A cysteine sits at the very end of one helix of the target, a flavodoxin-like fold domain-containing protein from Sphingomonas. Together with the start of the chain and a long, arginine-rich helix nearby, it marks the site for a 64-residue minibinder.

The target reads: MLNVTPGDLHHLIVLGHPAPNSFNHAVASAYADSIRQCGQSPTIRDLYAIGFDPLLRAAERAEAADFRLSPDVEWELELVRTARVITLVYPIWFGMPPAIITGYVDRVLGAGLSATAIRHNKPHEMLENKDFVLVTTSGSTLPWLAERGQWEGMREAFDSYLETIFSFASVEHEHLDSIVTPLAQDYAAQCLGRVADRARLVCSRVLSRAHQQQKIDKLRKGT

The starting binder reads: DEVDIEAVWSKGNIAYFVYEDEDGDDNIVILRKESDGEFSLYIENIDYVLRIKDRLEELWEKIF

Every structure and every effect on binding described here is computed, not measured. Each step makes one swap in the incumbent, the best design so far, and is judged against it. The first incumbent is the starting binder, which cannot be placed on the target with confidence.

What happens to binding with D26Y, which replaces an aspartate on the binder's third strand that has no assignable contacts? It is predicted to go down. The variant finds no settled position either, so contacts cannot explain the drop, and D26 stays.

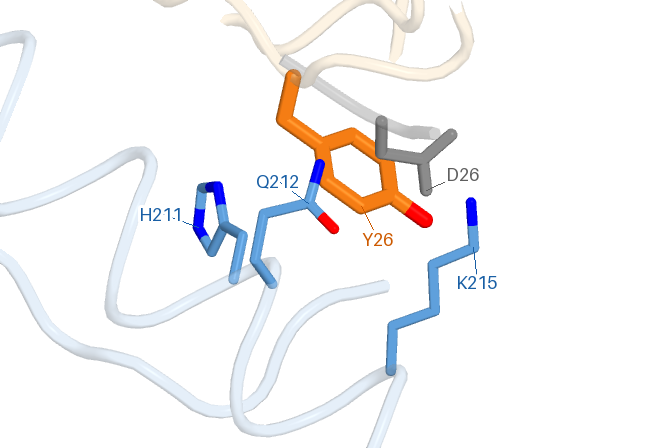
D26Y with target H211, Q212 and K215, showing the old side chain in gray, the new one in orange and target residues in blue. The close-ups each come from a single predicted structure, whose polar contacts are dashed; the text follows the consensus of the predictions, so the two can differ.

True or false: E6K, reversing the charge of a first-strand glutamate with no known partner, strengthens binding. False; predicted binding gets weaker. The placement remains uncertain. Added positive charge may be unwelcome at a site rich in arginine, but no contact confirms that.

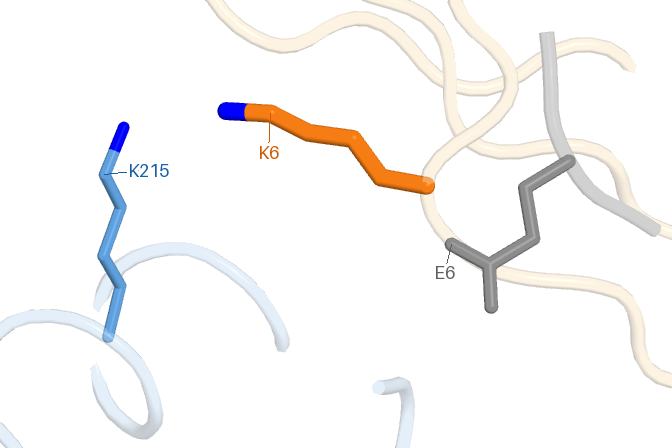
E6K with target K215, the old binder laid onto the new pose.

Suppose someone swaps in E44D, shortening an acidic loop residue whose contacts are likewise undefined. Would that be an upgrade? No, the prediction is more of a wash. The aspartate lies against target R205 and forms a salt bridge with it, but also sits near the negative charge of target E172. Attraction and repulsion may partly cancel, and the starting binder remains the incumbent.

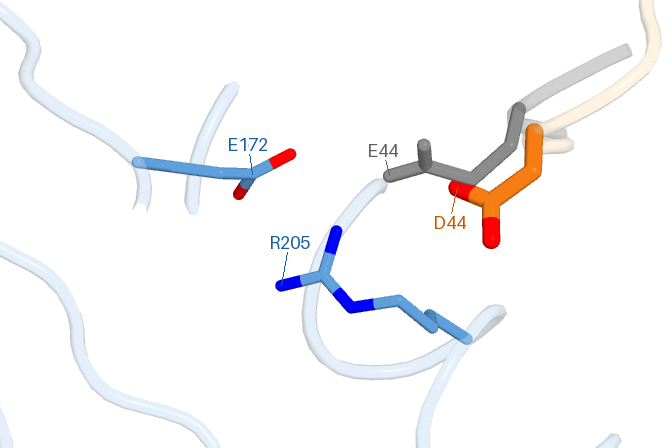
E44D beside target E172 and R205.

What is the verdict on Y16R, which turns a second-strand tyrosine, so far without dependable contacts, into arginine? Unfavorable: weaker computed binding. No reliable arrangement emerges for the arginine, so it is only a guess that this position prefers an uncharged side chain.

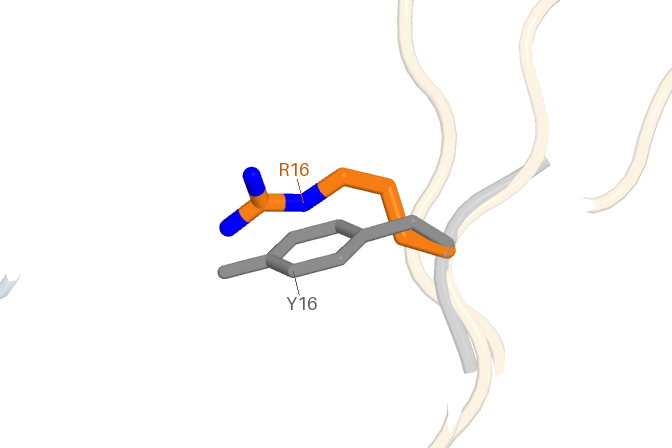
Y16R, the old binder laid onto the new pose, with no target residue close enough to draw.

Is D26N, which trades that still unplaced third-strand aspartate for its neutral amide, the better binder? No, it is predicted worse, again without a trustworthy pose. Tyrosine and asparagine differ greatly in size but both remove a negative charge, which hints that the charge matters.

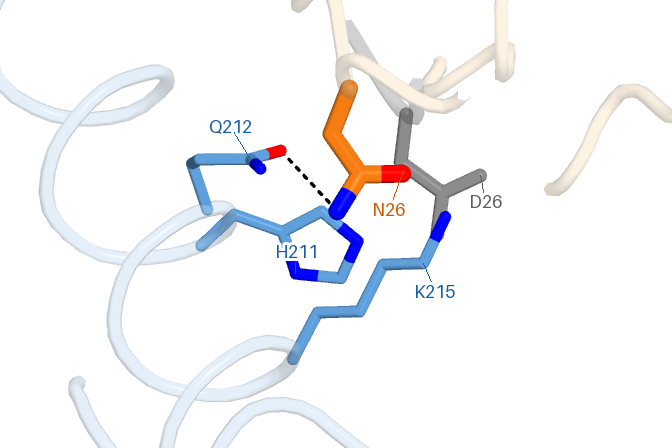
D26N beside target H211, Q212 and K215.

Tighter or looser after N27D, the opposite exchange at the next residue, an asparagine with no definable contacts? Tighter in the prediction, by a large margin. The binder now takes a definite position, with D27 hydrogen-bonded to target S208. A carboxylate is a strong acceptor for a serine hydroxyl, and its charge probably suits this basic helix. The N27D variant becomes the incumbent.

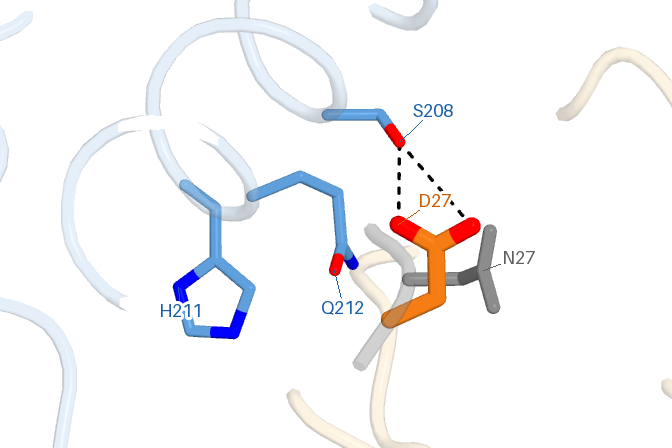
N27D beside target S208, H211 and Q212.

Binder I43, in a loop, only grazes target L201 and S204. What happens to binding in the I43M variant? It is expected to fall sharply, and the binder loses its defined placement. Perhaps the longer methionine needs more room than there is beside the helix.

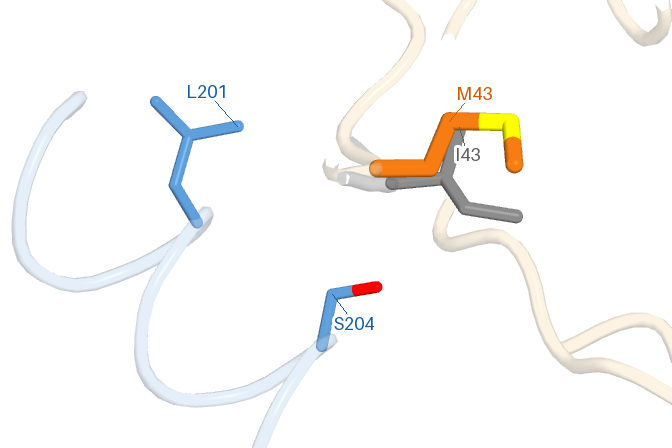
I43M beside target L201 and S204.

True or false: N13S, at a binder loop residue that makes no lasting contact with the target, strengthens binding. False; modelled binding gets much weaker. Serine finds no steady partner either, while the salt bridge between binder D26 and target K215 disappears. The asparagine may shape its loop in a way that positions the strands, so a residue can matter without touching the target.

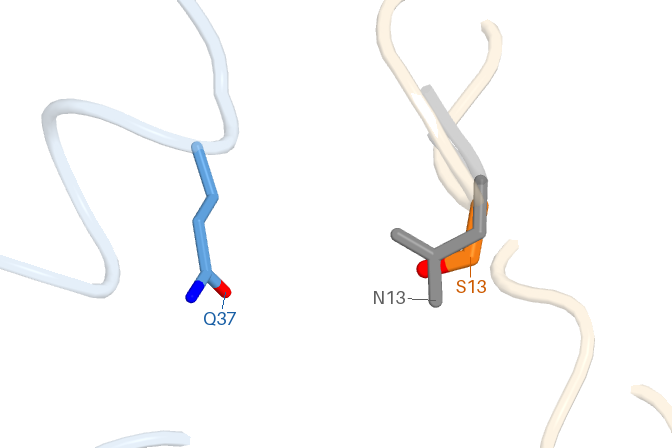
N13S beside target Q37.

In the incumbent, D26 has that salt bridge to K215 and a backbone hydrogen bond to target Q212. Would D26F be an upgrade? No, it is a large predicted downgrade, with no reliable pose left. Phenylalanine cannot pair with lysine, and the poor showing of tyrosine, asparagine and phenylalanine alike points to the lost charge.

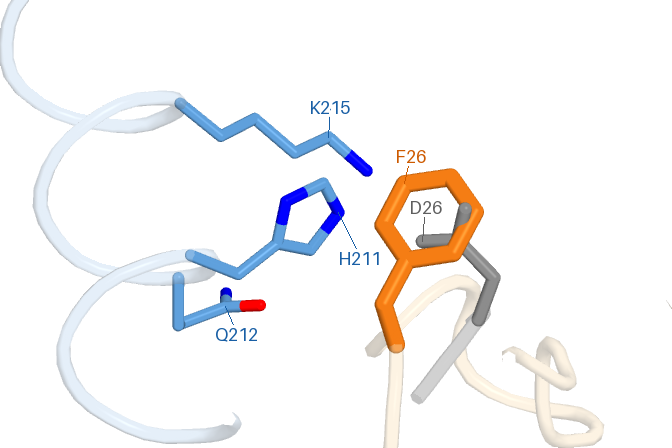
D26F beside target H211, Q212 and K215.

Binder I14, on the second strand, rests against target Q37. What is the verdict on I14M? Strongly unfavorable for computed binding, and the complex becomes uncertain. Both residues are hydrophobic, but isoleucine branches next to the backbone, a shape that favors strands and may pack more firmly than flexible methionine.

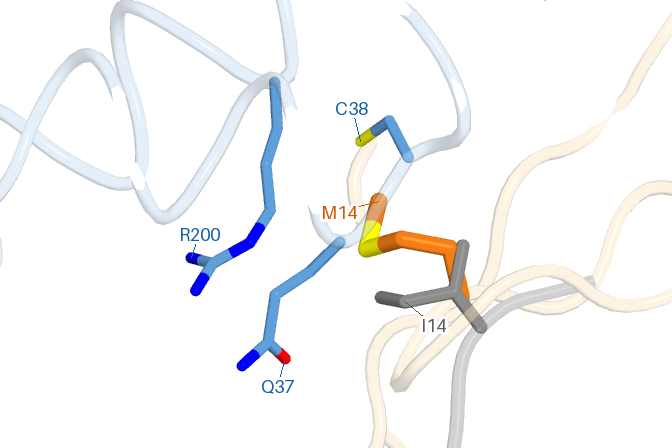
I14M with target Q37, C38 and R200, the variant laid onto the earlier design's pose.

Binder I28, on the third strand, leans on target L207 and H211. Is the I28M variant the better binder? No, it is predicted far worse. Yet methionine keeps both partners and adds target L2 and S208, while binder Y16 gains packing against target C38 and a hydrogen bond to Q40. These contacts do not explain the result, and they warn that touching more is not always fitting better.

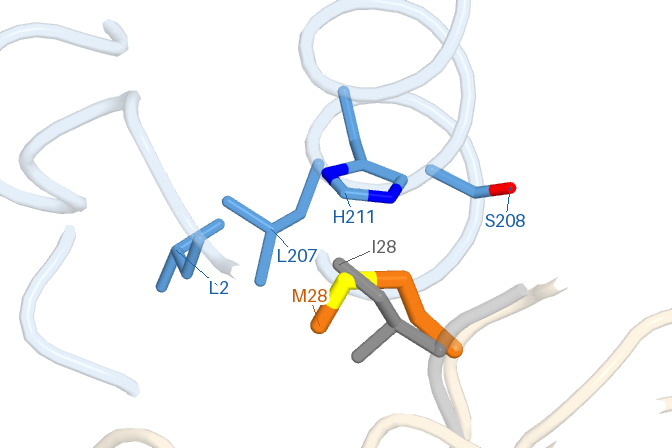
I28M among target L2, L207, S208 and H211.

Binder E44 lies along target R205 and forms a salt bridge with it, though the like-charged target E172 is close. Tighter or looser after E44M? Much looser, as modelled, with no dependable placement. Any relief from E172 seems outweighed by losing the pairing with R205, which aspartate could still provide.

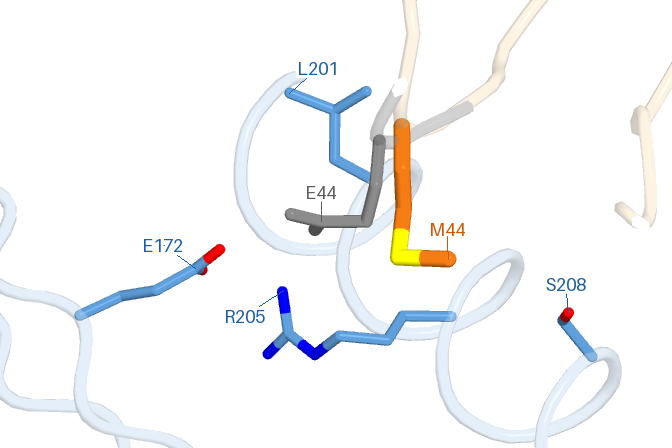
E44M beside target E172, L201, R205 and S208.

What happens with I14P, which puts proline in place of the isoleucine resting on target Q37? Predicted binding drops steeply, and the binder's position is no longer clear. Proline lacks the backbone hydrogen used in strand pairing. Like methionine, it also gives up the branched shape this position appears to favor.

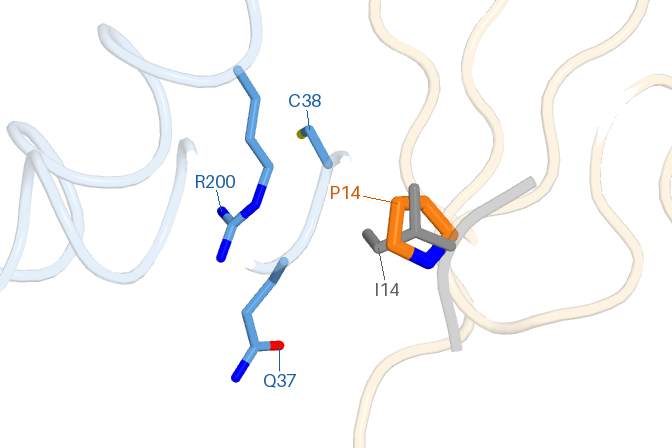
I14P with target Q37, C38 and R200, the variant laid onto the earlier design's pose.

True or false: I43S, at the loop isoleucine that skims target L201 and S204, strengthens binding. True, predicted binding improves. Serine touches the same pair just as lightly, but elsewhere binder I14 now meets target C38, and binder Y16 hydrogen-bonds to target Q40. Given the result with methionine, a smaller side chain plausibly lets the sheet settle better. I43S joins N27D in the incumbent.

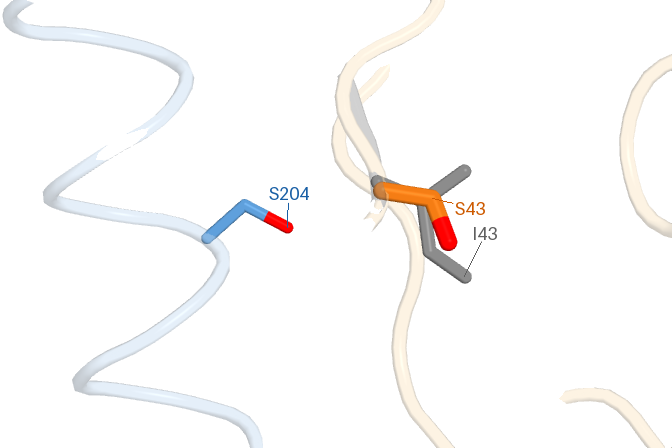
I43S beside target S204.

Suppose someone swaps in E44K, where the glutamate still lies against target R205 in a salt bridge. Is that an upgrade? No, it computes as a large downgrade. Lysine merely brushes target S204 and S208, and the packing of binder I14 against target C38 and of binder Y16 against target L2 is lost. Repulsion from R205 probably disturbs the fit across the interface.

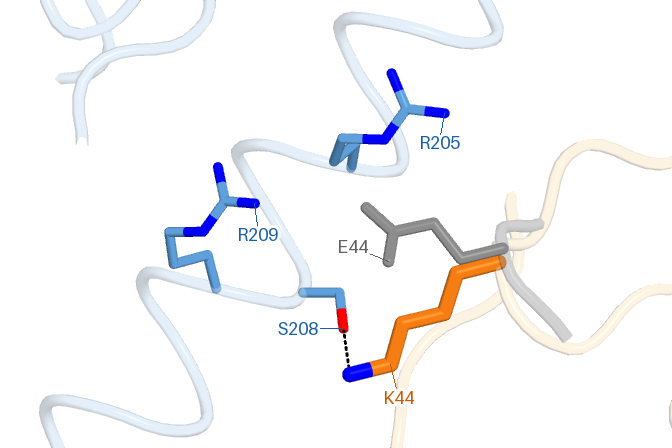
E44K beside target R205, S208 and R209.

Binder Y42, on the fourth strand, nestles against target D197, R200 and L201, hydrogen-bonds to D197, and makes a backbone hydrogen bond to S204. What is the verdict on Y42W? Unfavorable: far weaker predicted binding, with no well-defined complex. Tryptophan is bulkier and lacks the hydroxyl, and either difference could spoil the fit.

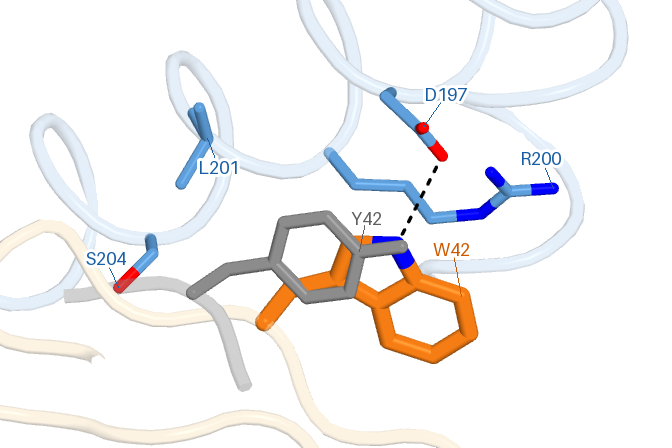
Y42W among target D197, R200, L201 and S204.

Binder Y16 now contacts target L2, P6 and L207, with hydrogen bonds to Q40 and the backbone of C38. Is Y16V the better binder? No, it is predicted comparable. Valine keeps only L207, while binder I14 loses target C38 and binder Y42 loses its backbone bond to S204. In exchange, binder D27 hydrogen-bonds to target Q212, and binder I28 gains packing against S204 and S208. The gains seem to offset the losses, and the incumbent keeps its tyrosine.

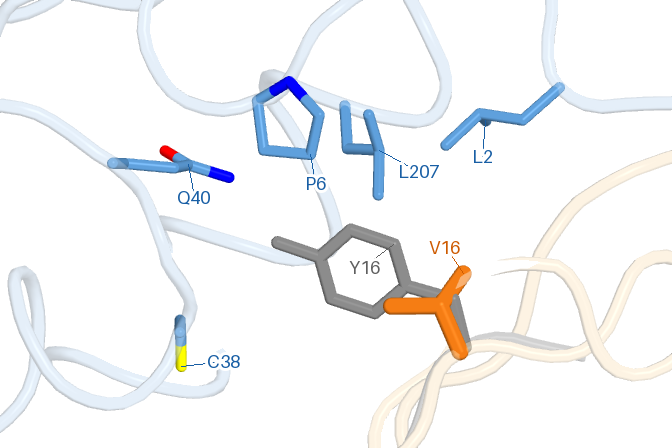
Y16V among target L2, P6, C38, Q40 and L207.

Binder I30, on the third strand, sits against target C203 and S204. Tighter or looser after I30L? Tighter, according to the prediction. Leucine turns to target C38 instead. Binder Y16 also gains packing against C38 while giving up L2, and binder I28 reaches target S208. Moving the branch one carbon outward apparently suits the nonpolar patch around the cysteine, and the swap is kept.

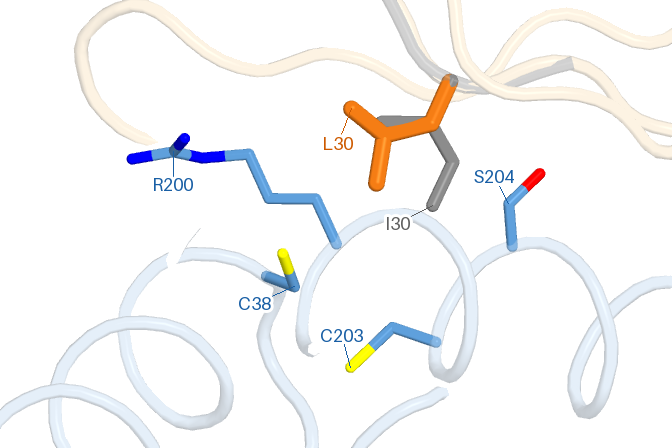
I30L among target C38, R200, C203 and S204.

The best design overall carries N27D, I43S and I30L. It is predicted to bind far better than the start, with a confidently modelled interface.

Its sequence is: DEVDIEAVWSKGNIAYFVYEDEDGDDDIVLLRKESDGEFSLYSENIDYVLRIKDRLEELWEKIF

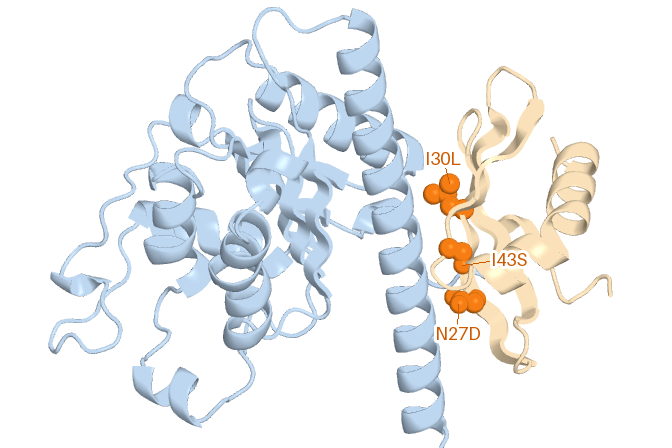
The whole final complex, with the target pale blue, the binder pale orange and the side chains that differ from the start as orange spheres.

So what does this target want? The predictions favor a sheet that offers acidic side chains to the long basic helix: binder D27 for target S208, and binder E44 for target R205. They also favor aspartate at binder position 26, although the final model shows only its backbone bond to Q212 and not the earlier salt bridge to K215.

For packing, they favor particular shapes. Binder I14 and L30 cover target C38, binder I28 lies on L207, S208 and H211, and binder Y42 spans D197, R200 and L201. Binder position 16 accepts tyrosine or valine, both of which reach L207, and position 43 does best with a small serine. On the first strand, E6 bonds to the backbone of target M1, while the untested V8 and W9 add packing against target L2 and around C38, respectively.

The predictions argue against neutralizing binder position 26 or 44, placing positive charge at 6, 16 or 44, and putting methionine at 14, 28 or 43. They also disfavor proline at 14, tryptophan at 42, and serine in place of N13, even though that loop residue has no steady partner on the target.